The target is UPF0178 protein H9I35_03155 from Treponema: MKPVHVWVDADSCPRAVRDYIIKKAADLSLAVSFVANRTVPVDEKLLIDKKLSFESVICENTPGAADDYITSRAEKGDMIVTRDIPLAAKLAERDLCVLNDRGMSYTKESAKKKLADRNFNMQLAEAGLTGNKKNVYGKKEFALFAACFDKEIIKLIRDRSLSLL

The starting design is an 88-residue minibinder: SRRAVRRLKRRTDRAFERIYQAQLAFSAEGASPALEREINRLLRILRRLGRELRRYGSPLARRTRTHARLGRQFLRKMRAAVRAQLAQ

Backbone model:
Amino acid sequence: MKPVHVWVDADSCPRAVRDYIIKKAADLSLAVSFVANRTVPVDEKLLIDKKLSFESVICENTPGAADDYITSRAEKGDMIVTRDIPLAAKLAERDLCVLNDRGMSYTKESAKKKLADRNFNMQLAEAGLTGNKKNVYGKKEFALFAACFDKEIIKLIRDRSLSLL
Amino acid sequence: SRRAVRRLKRRTDRAFERIYQAQLAFSAEGASPALEREINRLLRILRRLGRELRRYGSPLARRTRTHARLGRQFLRKMRAAVRAQLAQ
């Protein structure tokens, strides 16, 4: 039996999110892949547990390289964590478990809506009609992520066992 | 109460984490008397949780009770495999 695998689009993830995922993976015996176009900082103390299956994948610095890597390797029963809305929509369409860094678990419907909203906002920006919203990430946002991650990871763990019935 | 059902759900979820760990250990290391004891402990835990959940009618309680039943079904299957290896 393979452990539950968590794919992290690490270019877009806050440090607090990355550290939480590694800590939970050590506790729950998950496999973790950080995928990025550069080395991302990892608290080396969290990697001491030999039972943790962790890899850091550095992709070519070209558009979509990390997305393609995750897309080609992620399987049913895996989790993906990303802020990239097009990637999230693609993977949610495959019924994969996809989370952002703010406590959202995508459905096919919510991913379509998020993508449409993103495209509309880009049209506004091109027309010069945007206000600058701050993308603040603090304790509130992290707490929402952690609660969402814990909720979804237990589902994947349960399903991993029950799928063998 | 709703708080009681959420507490029972958390206990059921923690039991599934232990089932997952037991399954990984069995796959990596094979059967052992310690593994069989853990399976037996988890069977007792899920039986008690299933009984306690019968007192509630909420959708969450019914779904959690279903998970407890399926968890016991899986544990009995794993226990049979473990016992067969130990008998060799």
């Amino acid at each position: 039996m393979k452990p539950v695998h968590v794919w992290v689009d690490a270019d877009s993830c806050p440090r607090a999110v990355r550290d939480y995922i590694i800590k939970k993976a050590a506790d729950l015996s998950l496999a973790v892949s950080f995928v990025a176009n550069r080395t991302v900082p990892v608290d080396e103390k969290l990697l001491i547990d030999k039972k943790l299956s962790f890899e850091s994948v550095i992709c070519e610095n070209t558009p979509g390289a990390a997305d393609d890597y995750i897309t080609s390797r992620a399987e049913k029963g895996d989790m993906i964590v990303t802020r990239d809305i097009p990637l999230a929509a693609k993977l949610a369409e495959r019924d994969l478990c996809v989370l952002n860094d703010r406590g959202m678990s995508y459905t096919k419907e919510s991913a379509k809506k998020k993508l449409a909203d993103r495209n509309f906002n880009m049209q506004l920006a091109e027309a010069g009609l945007t206000g600058n919203k701050k993308n603040v990430y603090g304790k509130k946002e992290f707490a929402l992520f952690a609660a969402c991650f814990d909720k979804e990871i237990i589902k994947l763990i349960r399903d991993r066992s029950l799928s063998l019935l | 109460s709703r708080r009681a059902v959420r507490r029972l759900k958390r206990r059921t979820d923690r039991a599934f984490e232990r089932i997952y760990q037991a399954q990984l250990a069995f796959s990596a290391e094979g059967a052992s008397p310690a593994l069989e004891r853990e399976i037996n402990r988890l069977l007792r835990i899920l039986r008690r949780l299933g009984r306690e959940l019968r007192r509630y009618g909420s959708p969450l309680a019914r779904r959690t009770r279903t998970h407890a039943r399926l968890g016991r079904q899986f544990l009995r299957k794993m226990r049979a495999a473990v016992r067969a290896q130990l008998a060799q």

The site joins the target's N-terminal loop (Met1 to Val4), the end of a helix around Leu28 and Ser29, and the largely helical stretch from Ile154 to Leu165. It offers hydrophobic side chains, accessible backbone groups and a charged Arg158. Binder helix 1 spans these regions, while helix 3 meets the C-terminal stretch.

All structures and effects on binding described here are computer predictions, not measurements. Each trial is made from, and compared with, the best design so far, called the template.

Problem 1. What does p.Gln23Ile in binder helix 1 do?

Solution. Predicted affinity increases. Gln23 contacts only target Met1, whereas isoleucine also reaches Ser161 and Leu164, although binder Phe74 loses its contact with Ser161. A hydrophobic side chain probably suits the space between methionine and leucine better than an amide does. This variant becomes the template.

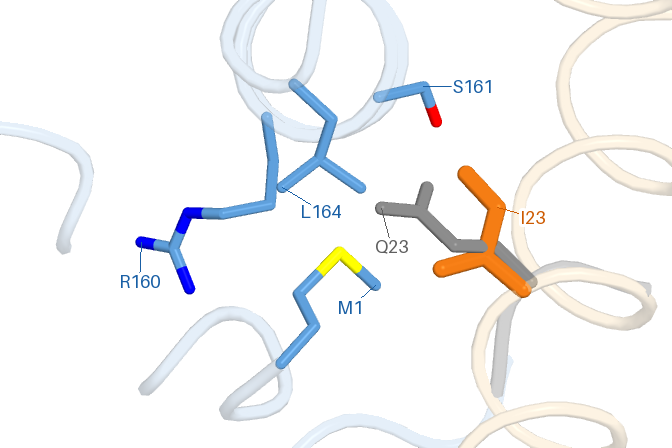
Binder p.Gln23Ile, with the old side chain gray, the new one orange, and target Met1, Arg160, Ser161 and Leu164 blue. Each close-up shows one of several predicted models, with close polar atoms joined by dashes; the description keeps to bonds found in a majority of the models.

Problem 2. How does p.Tyr20Pro in helix 1 fare with p.Leu70Lys in helix 3?

Solution. The pair is predicted to be strongly deleterious. In the template, Tyr20 lies against target Met1, Val4, Ser29 and Ile157 and hydrogen-bonds to the Val4 and Ser29 backbone, while binder Leu70 meets target Leu162. The variant cannot be placed reliably. Proline lacks the hydroxyl and may distort the helix, and lysine brings charge toward a hydrophobic residue, so either could be responsible.

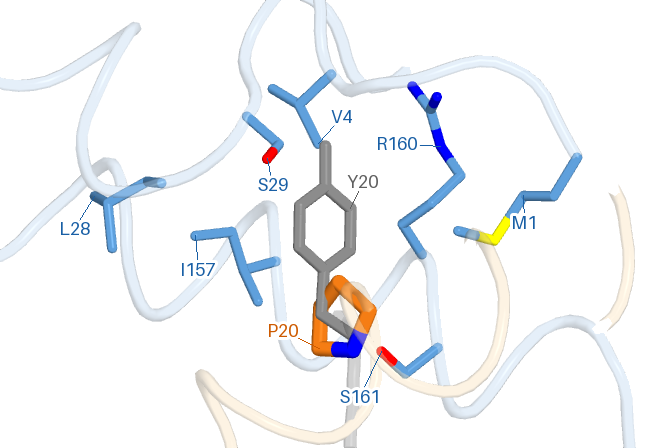
Binder p.Tyr20Pro, overlaid on the template's pose, near target Met1, Val4, Ser29 and Ile157.

Problem 3. What follows from p.Tyr20Val with p.Ser27Phe, both in helix 1?

Solution. Predicted affinity is much lower, and no dependable complex emerges. Valine cannot reproduce the reach or hydrogen bonding of Tyr20, and phenylalanine cannot make the hydrogen bond from binder Ser27 to the backbone of target Met1. Both losses may contribute.

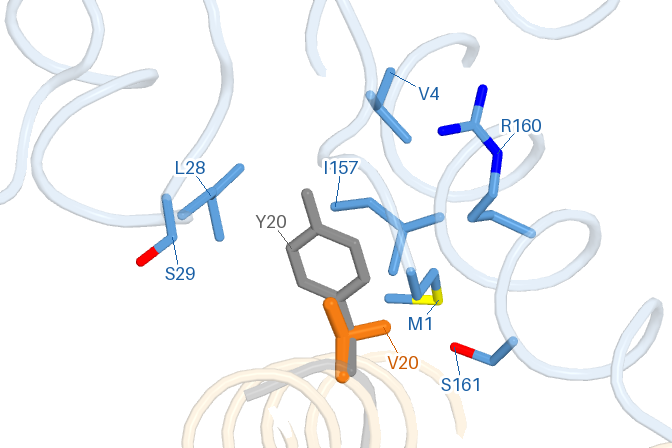
Binder p.Tyr20Val, overlaid on the template's pose, near target Val4, Ser29 and Ile157.

Problem 4. What is the effect of p.Glu17Leu with p.Leu24Gln in helix 1?

Solution. The calculation strongly disfavors the pair. Leu17 touches target Leu28, as glutamate does. Gln24 exchanges leucine's packing against target Met1 for a hydrogen bond to its backbone and contact with Pro3. Binder Gln21 trades its hydrogen bonds to target Leu28 and Ser29 for one to the Asp27 backbone, and binder His67 loses its bond to target Arg158. These losses may outweigh the new contacts, but neither substitution is isolated.

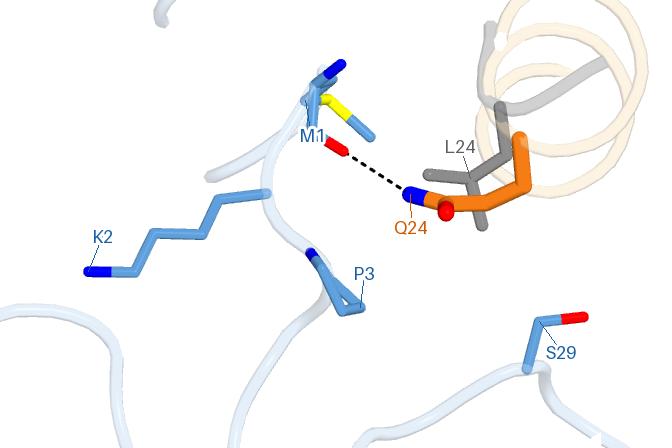
Binder p.Leu24Gln beside target Met1, Lys2, Pro3 and Ser29.

Problem 5. How do p.Leu70Thr and p.Phe74Val in helix 3 compare with the template?

Solution. Together they are predicted to be beneficial. Thr70 only grazes target Leu162, against which leucine rests. Val74 picks up Leu162, keeps target Leu165 and gives up Leu164. In helix 1, Phe16 shifts from target Leu162 to Ser161, and binder Leu24 gains target Pro3. Smaller side chains may let the helices settle differently against the site. Both substitutions join the template.

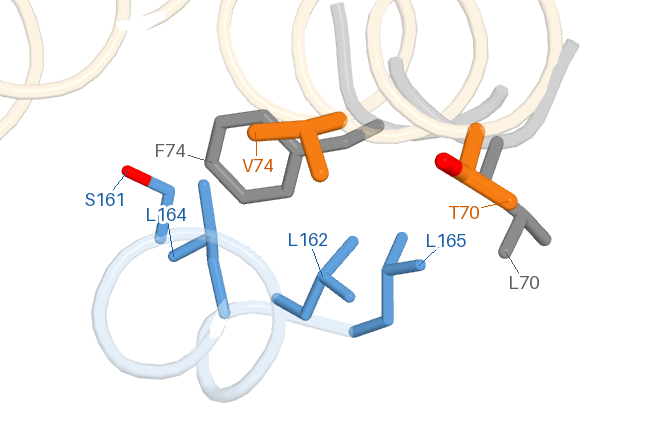
Binder p.Leu70Thr and p.Phe74Val beside target Ser161, Leu162, Leu164 and Leu165.

Problem 6. What happens with p.Tyr20Phe alone?

Solution. Predicted affinity decreases sharply, and the binder's placement becomes uncertain. Phenylalanine keeps the aromatic ring and removes only the hydroxyl. This suggests that tyrosine's hydrogen bonds to the backbone of target Val4 and Ser29 anchor the interface, which also fits the proline and valine variants.

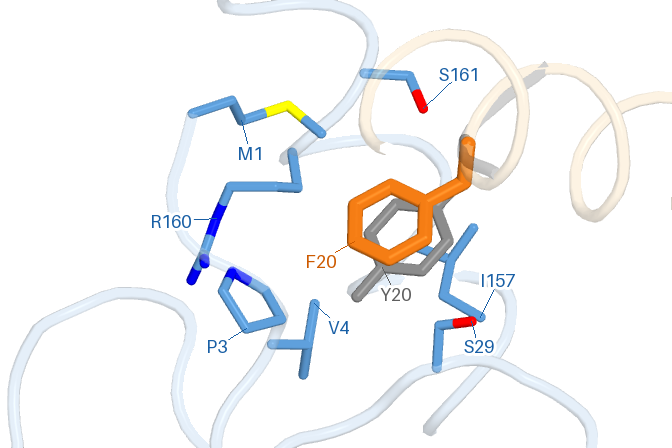
Binder p.Tyr20Phe, overlaid on the template's pose, near target Pro3, Val4, Ser29 and Ile157.

Problem 7. What does p.Asp13Leu in helix 1 do?

Solution. It is predicted to be highly damaging. Asp13 rests against target Ile154, seemingly a suitable partner for leucine, yet the variant has no reliable bound arrangement. Aspartate's negative charge may matter because target Arg158 is nearby.

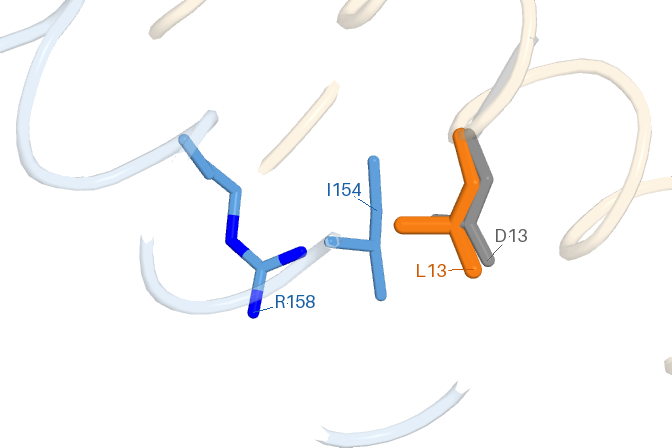
Binder p.Asp13Leu, overlaid on the template's pose, near target Ile154 and Arg158.

Problem 8. How does p.Glu17Asp fare?

Solution. It is strongly disfavored by the calculation, which yields no trustworthy complex. Glu17 contacts target Leu28, and aspartate has the same charge but is shorter by a methylene group. It probably offers less nonpolar surface to this hydrophobic part of the target.

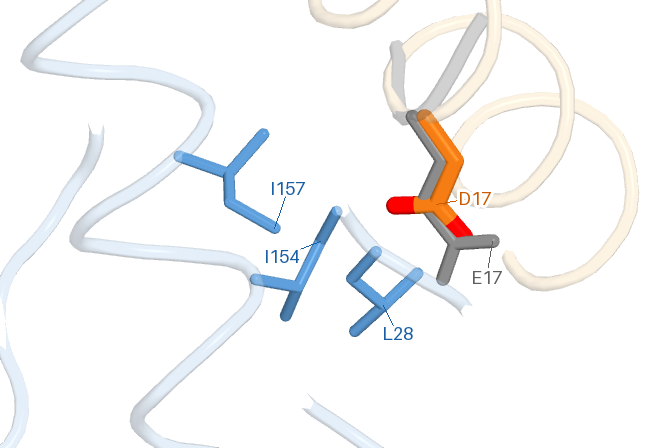
Binder p.Glu17Asp, overlaid on the template's pose, near target Leu28, Ile154 and Ile157.

Problem 9. What results from p.Asp13Asn in helix 1 with p.Gln73Ile in helix 3?

Solution. Predicted affinity is lower. Binder position 13 still touches target Ile154, and position 73 still touches target Leu165, so the contacts do not explain the result. Loss of aspartate's charge would fit trial 7, but Ile73 could also contribute.

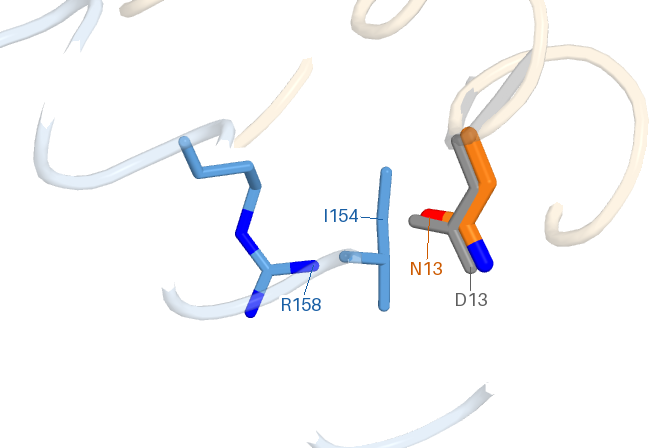
Binder p.Asp13Asn beside target Ile154 and Arg158.

Problem 10. What is the effect of p.Phe16Trp with p.Gln21Thr in helix 1?

Solution. The pair is predicted to be roughly neutral. Tryptophan keeps phenylalanine's contacts with target Arg158 and Ser161 and adds Leu162. The shorter Thr21 loses glutamine's hydrogen bond to the target Asp27 backbone and finds no lasting partner. A gain and a loss may cancel, or both may be minor. The template is unchanged.

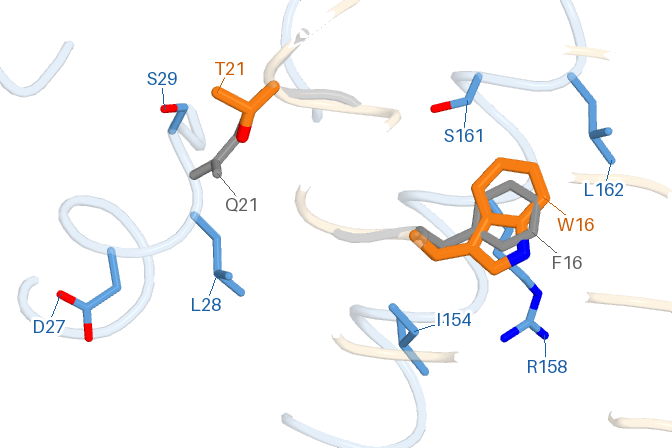
Binder p.Phe16Trp and p.Gln21Thr beside target Asp27, Ser29, Arg158, Ser161 and Leu162.

Problem 11. What happens when p.Glu17Lys accompanies p.Leu24Arg?

Solution. Predicted affinity decreases greatly, leaving the bound geometry unresolved. In the template, Glu17 meets target Leu28, and Leu24 meets target Met1 and Pro3. Long, positively charged side chains probably suit these nonpolar partners poorly, although their separate effects are unknown.

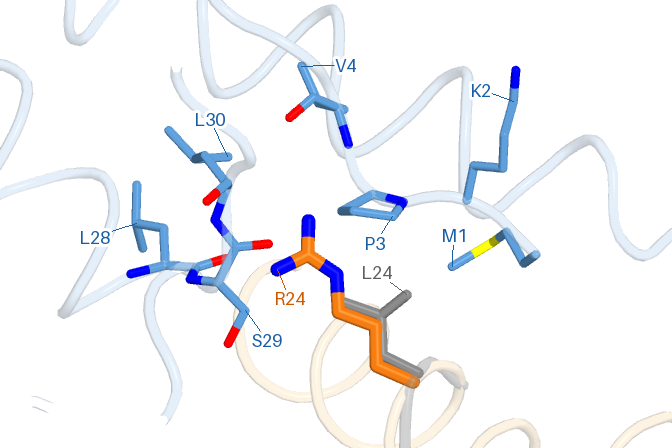
Binder p.Leu24Arg, overlaid on the template's pose, near target Met1, Lys2 and Pro3.

Problem 12. How do p.Ile19Val and p.Ser27Ala in helix 1 fare?

Solution. The combination is predicted to be severely deleterious. Ile19 brushes target Ser161, whereas valine makes no persistent contact. Alanine loses serine's hydrogen bond to the target Met1 backbone and retains only a glancing contact. The missing hydroxyl is a plausible cause, but valine's weaker preference for helices may also matter.

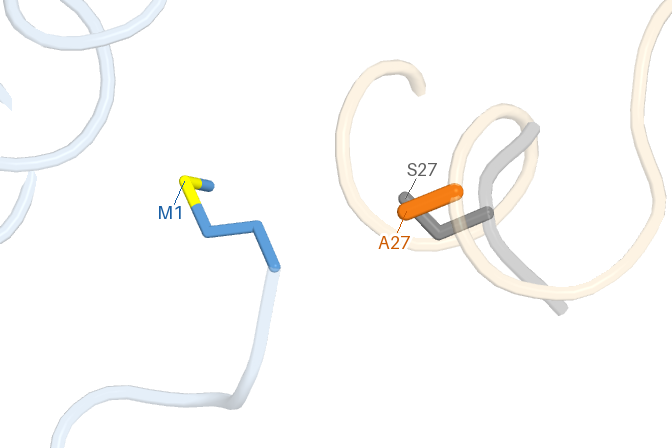
Binder p.Ser27Ala beside target Met1.

Problem 13. What follows from p.Phe16Ser with p.Tyr20Arg?

Solution. Predicted affinity is far lower, and the binder cannot be positioned with confidence. Serine removes the ring that lies against target Arg158 and Ser161. Arginine can donate hydrogen bonds, but probably cannot match tyrosine's geometry at target Val4 and Ser29, consistent with the other replacements of Tyr20.

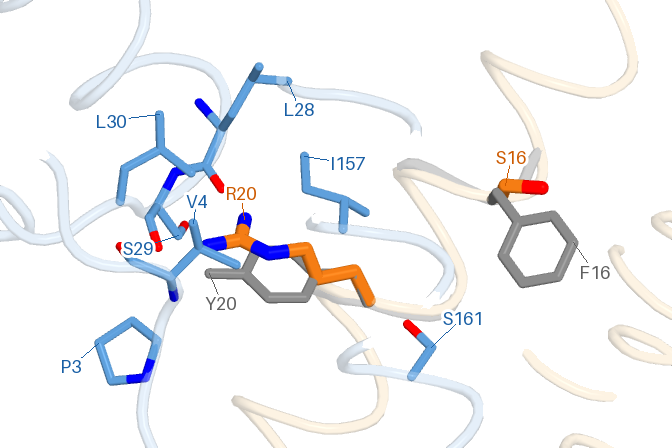
Binder p.Phe16Ser and p.Tyr20Arg, overlaid on the template's pose, near target Val4, Ser29, Ile157 and Ser161.

Problem 14. What do p.Ile19Asp and p.Leu24Val do together?

Solution. The calculation heavily disfavors them and gives no convincing placement. Aspartate puts charge at a formerly hydrophobic position near target Ser161, and valine may be too short to replace leucine against target Met1 and Pro3. Either could also destabilize helix 1.

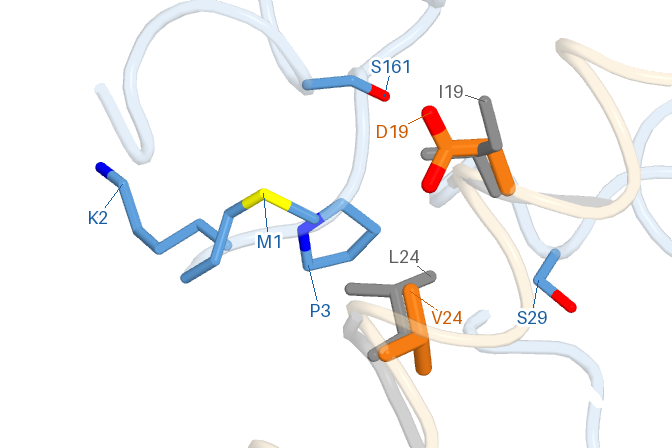
Binder p.Ile19Asp and p.Leu24Val, overlaid on the template's pose, near target Met1, Pro3 and Ser161.

Problem 15. What results from p.Phe16Asn with p.Glu17Ile?

Solution. The pair is predicted to be advantageous. Asn16 keeps contact with target Arg158 but loses Ser161. Where Glu17 touches only target Leu28, isoleucine also reaches Ile154 and Ile157. Binder Val74 and Met78 gain target Ser161 and Leu164, respectively. Fuller hydrophobic packing at position 17 is a plausible reason, since leucine in trial 4 reaches only Leu28, but Asn16 may share the credit. Both substitutions enter the template.

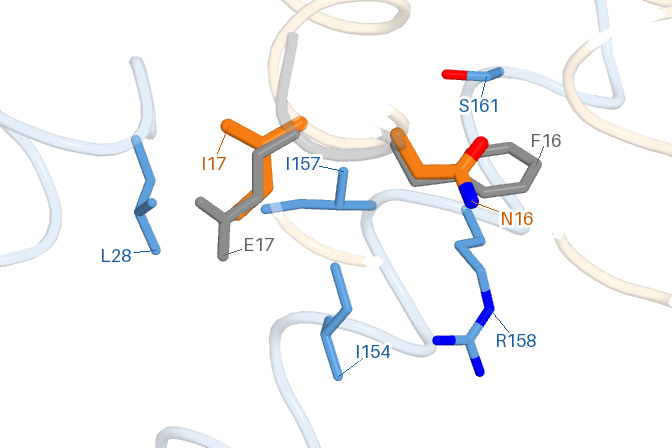
Binder p.Phe16Asn and p.Glu17Ile beside target Leu28, Ile154, Ile157, Arg158 and Ser161.

The best design overall carries p.Phe16Asn, p.Glu17Ile, p.Gln23Ile, p.Leu70Thr and p.Phe74Val, and its predicted affinity is far higher than that of the start.

Its sequence is: SRRAVRRLKRRTDRANIRIYQAILAFSAEGASPALEREINRLLRILRRLGRELRRYGSPLARRTRTHARTGRQVLRKMRAAVRAQLAQ

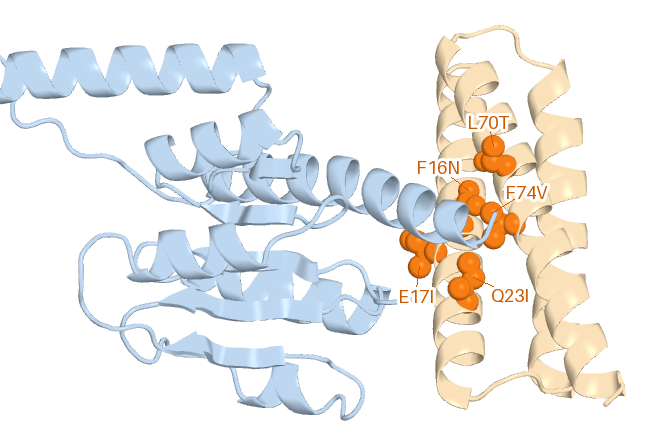
The final complex, with the target pale blue, the binder pale orange, and side chains that differ from the start as orange spheres.

Against this target, the predictions favor a helix 1 that combines hydrogen bonds to the target backbone with closely fitted hydrophobic side chains. The clearest preference is for binder Tyr20, whose hydroxyl engages target Val4 and Ser29. Binder Ile23 bridges target Met1 and Leu164, and binder Asp13 forms a salt bridge with target Arg158 in the final model.

With less certainty, because the substitutions come in pairs, the predictions favor binder Ile17 against target Leu28, Ile154 and Ile157, binder Leu24 and Ser27 at the target's N-terminus, and the compact Thr70 and Val74 in helix 3. Binder position 16 need not be aromatic. The calculations argue against replacing Tyr20, removing the charge at 13 or shortening residue 17 to aspartate, and suggest caution with polar or charged side chains at 24 and with any change to Ile19.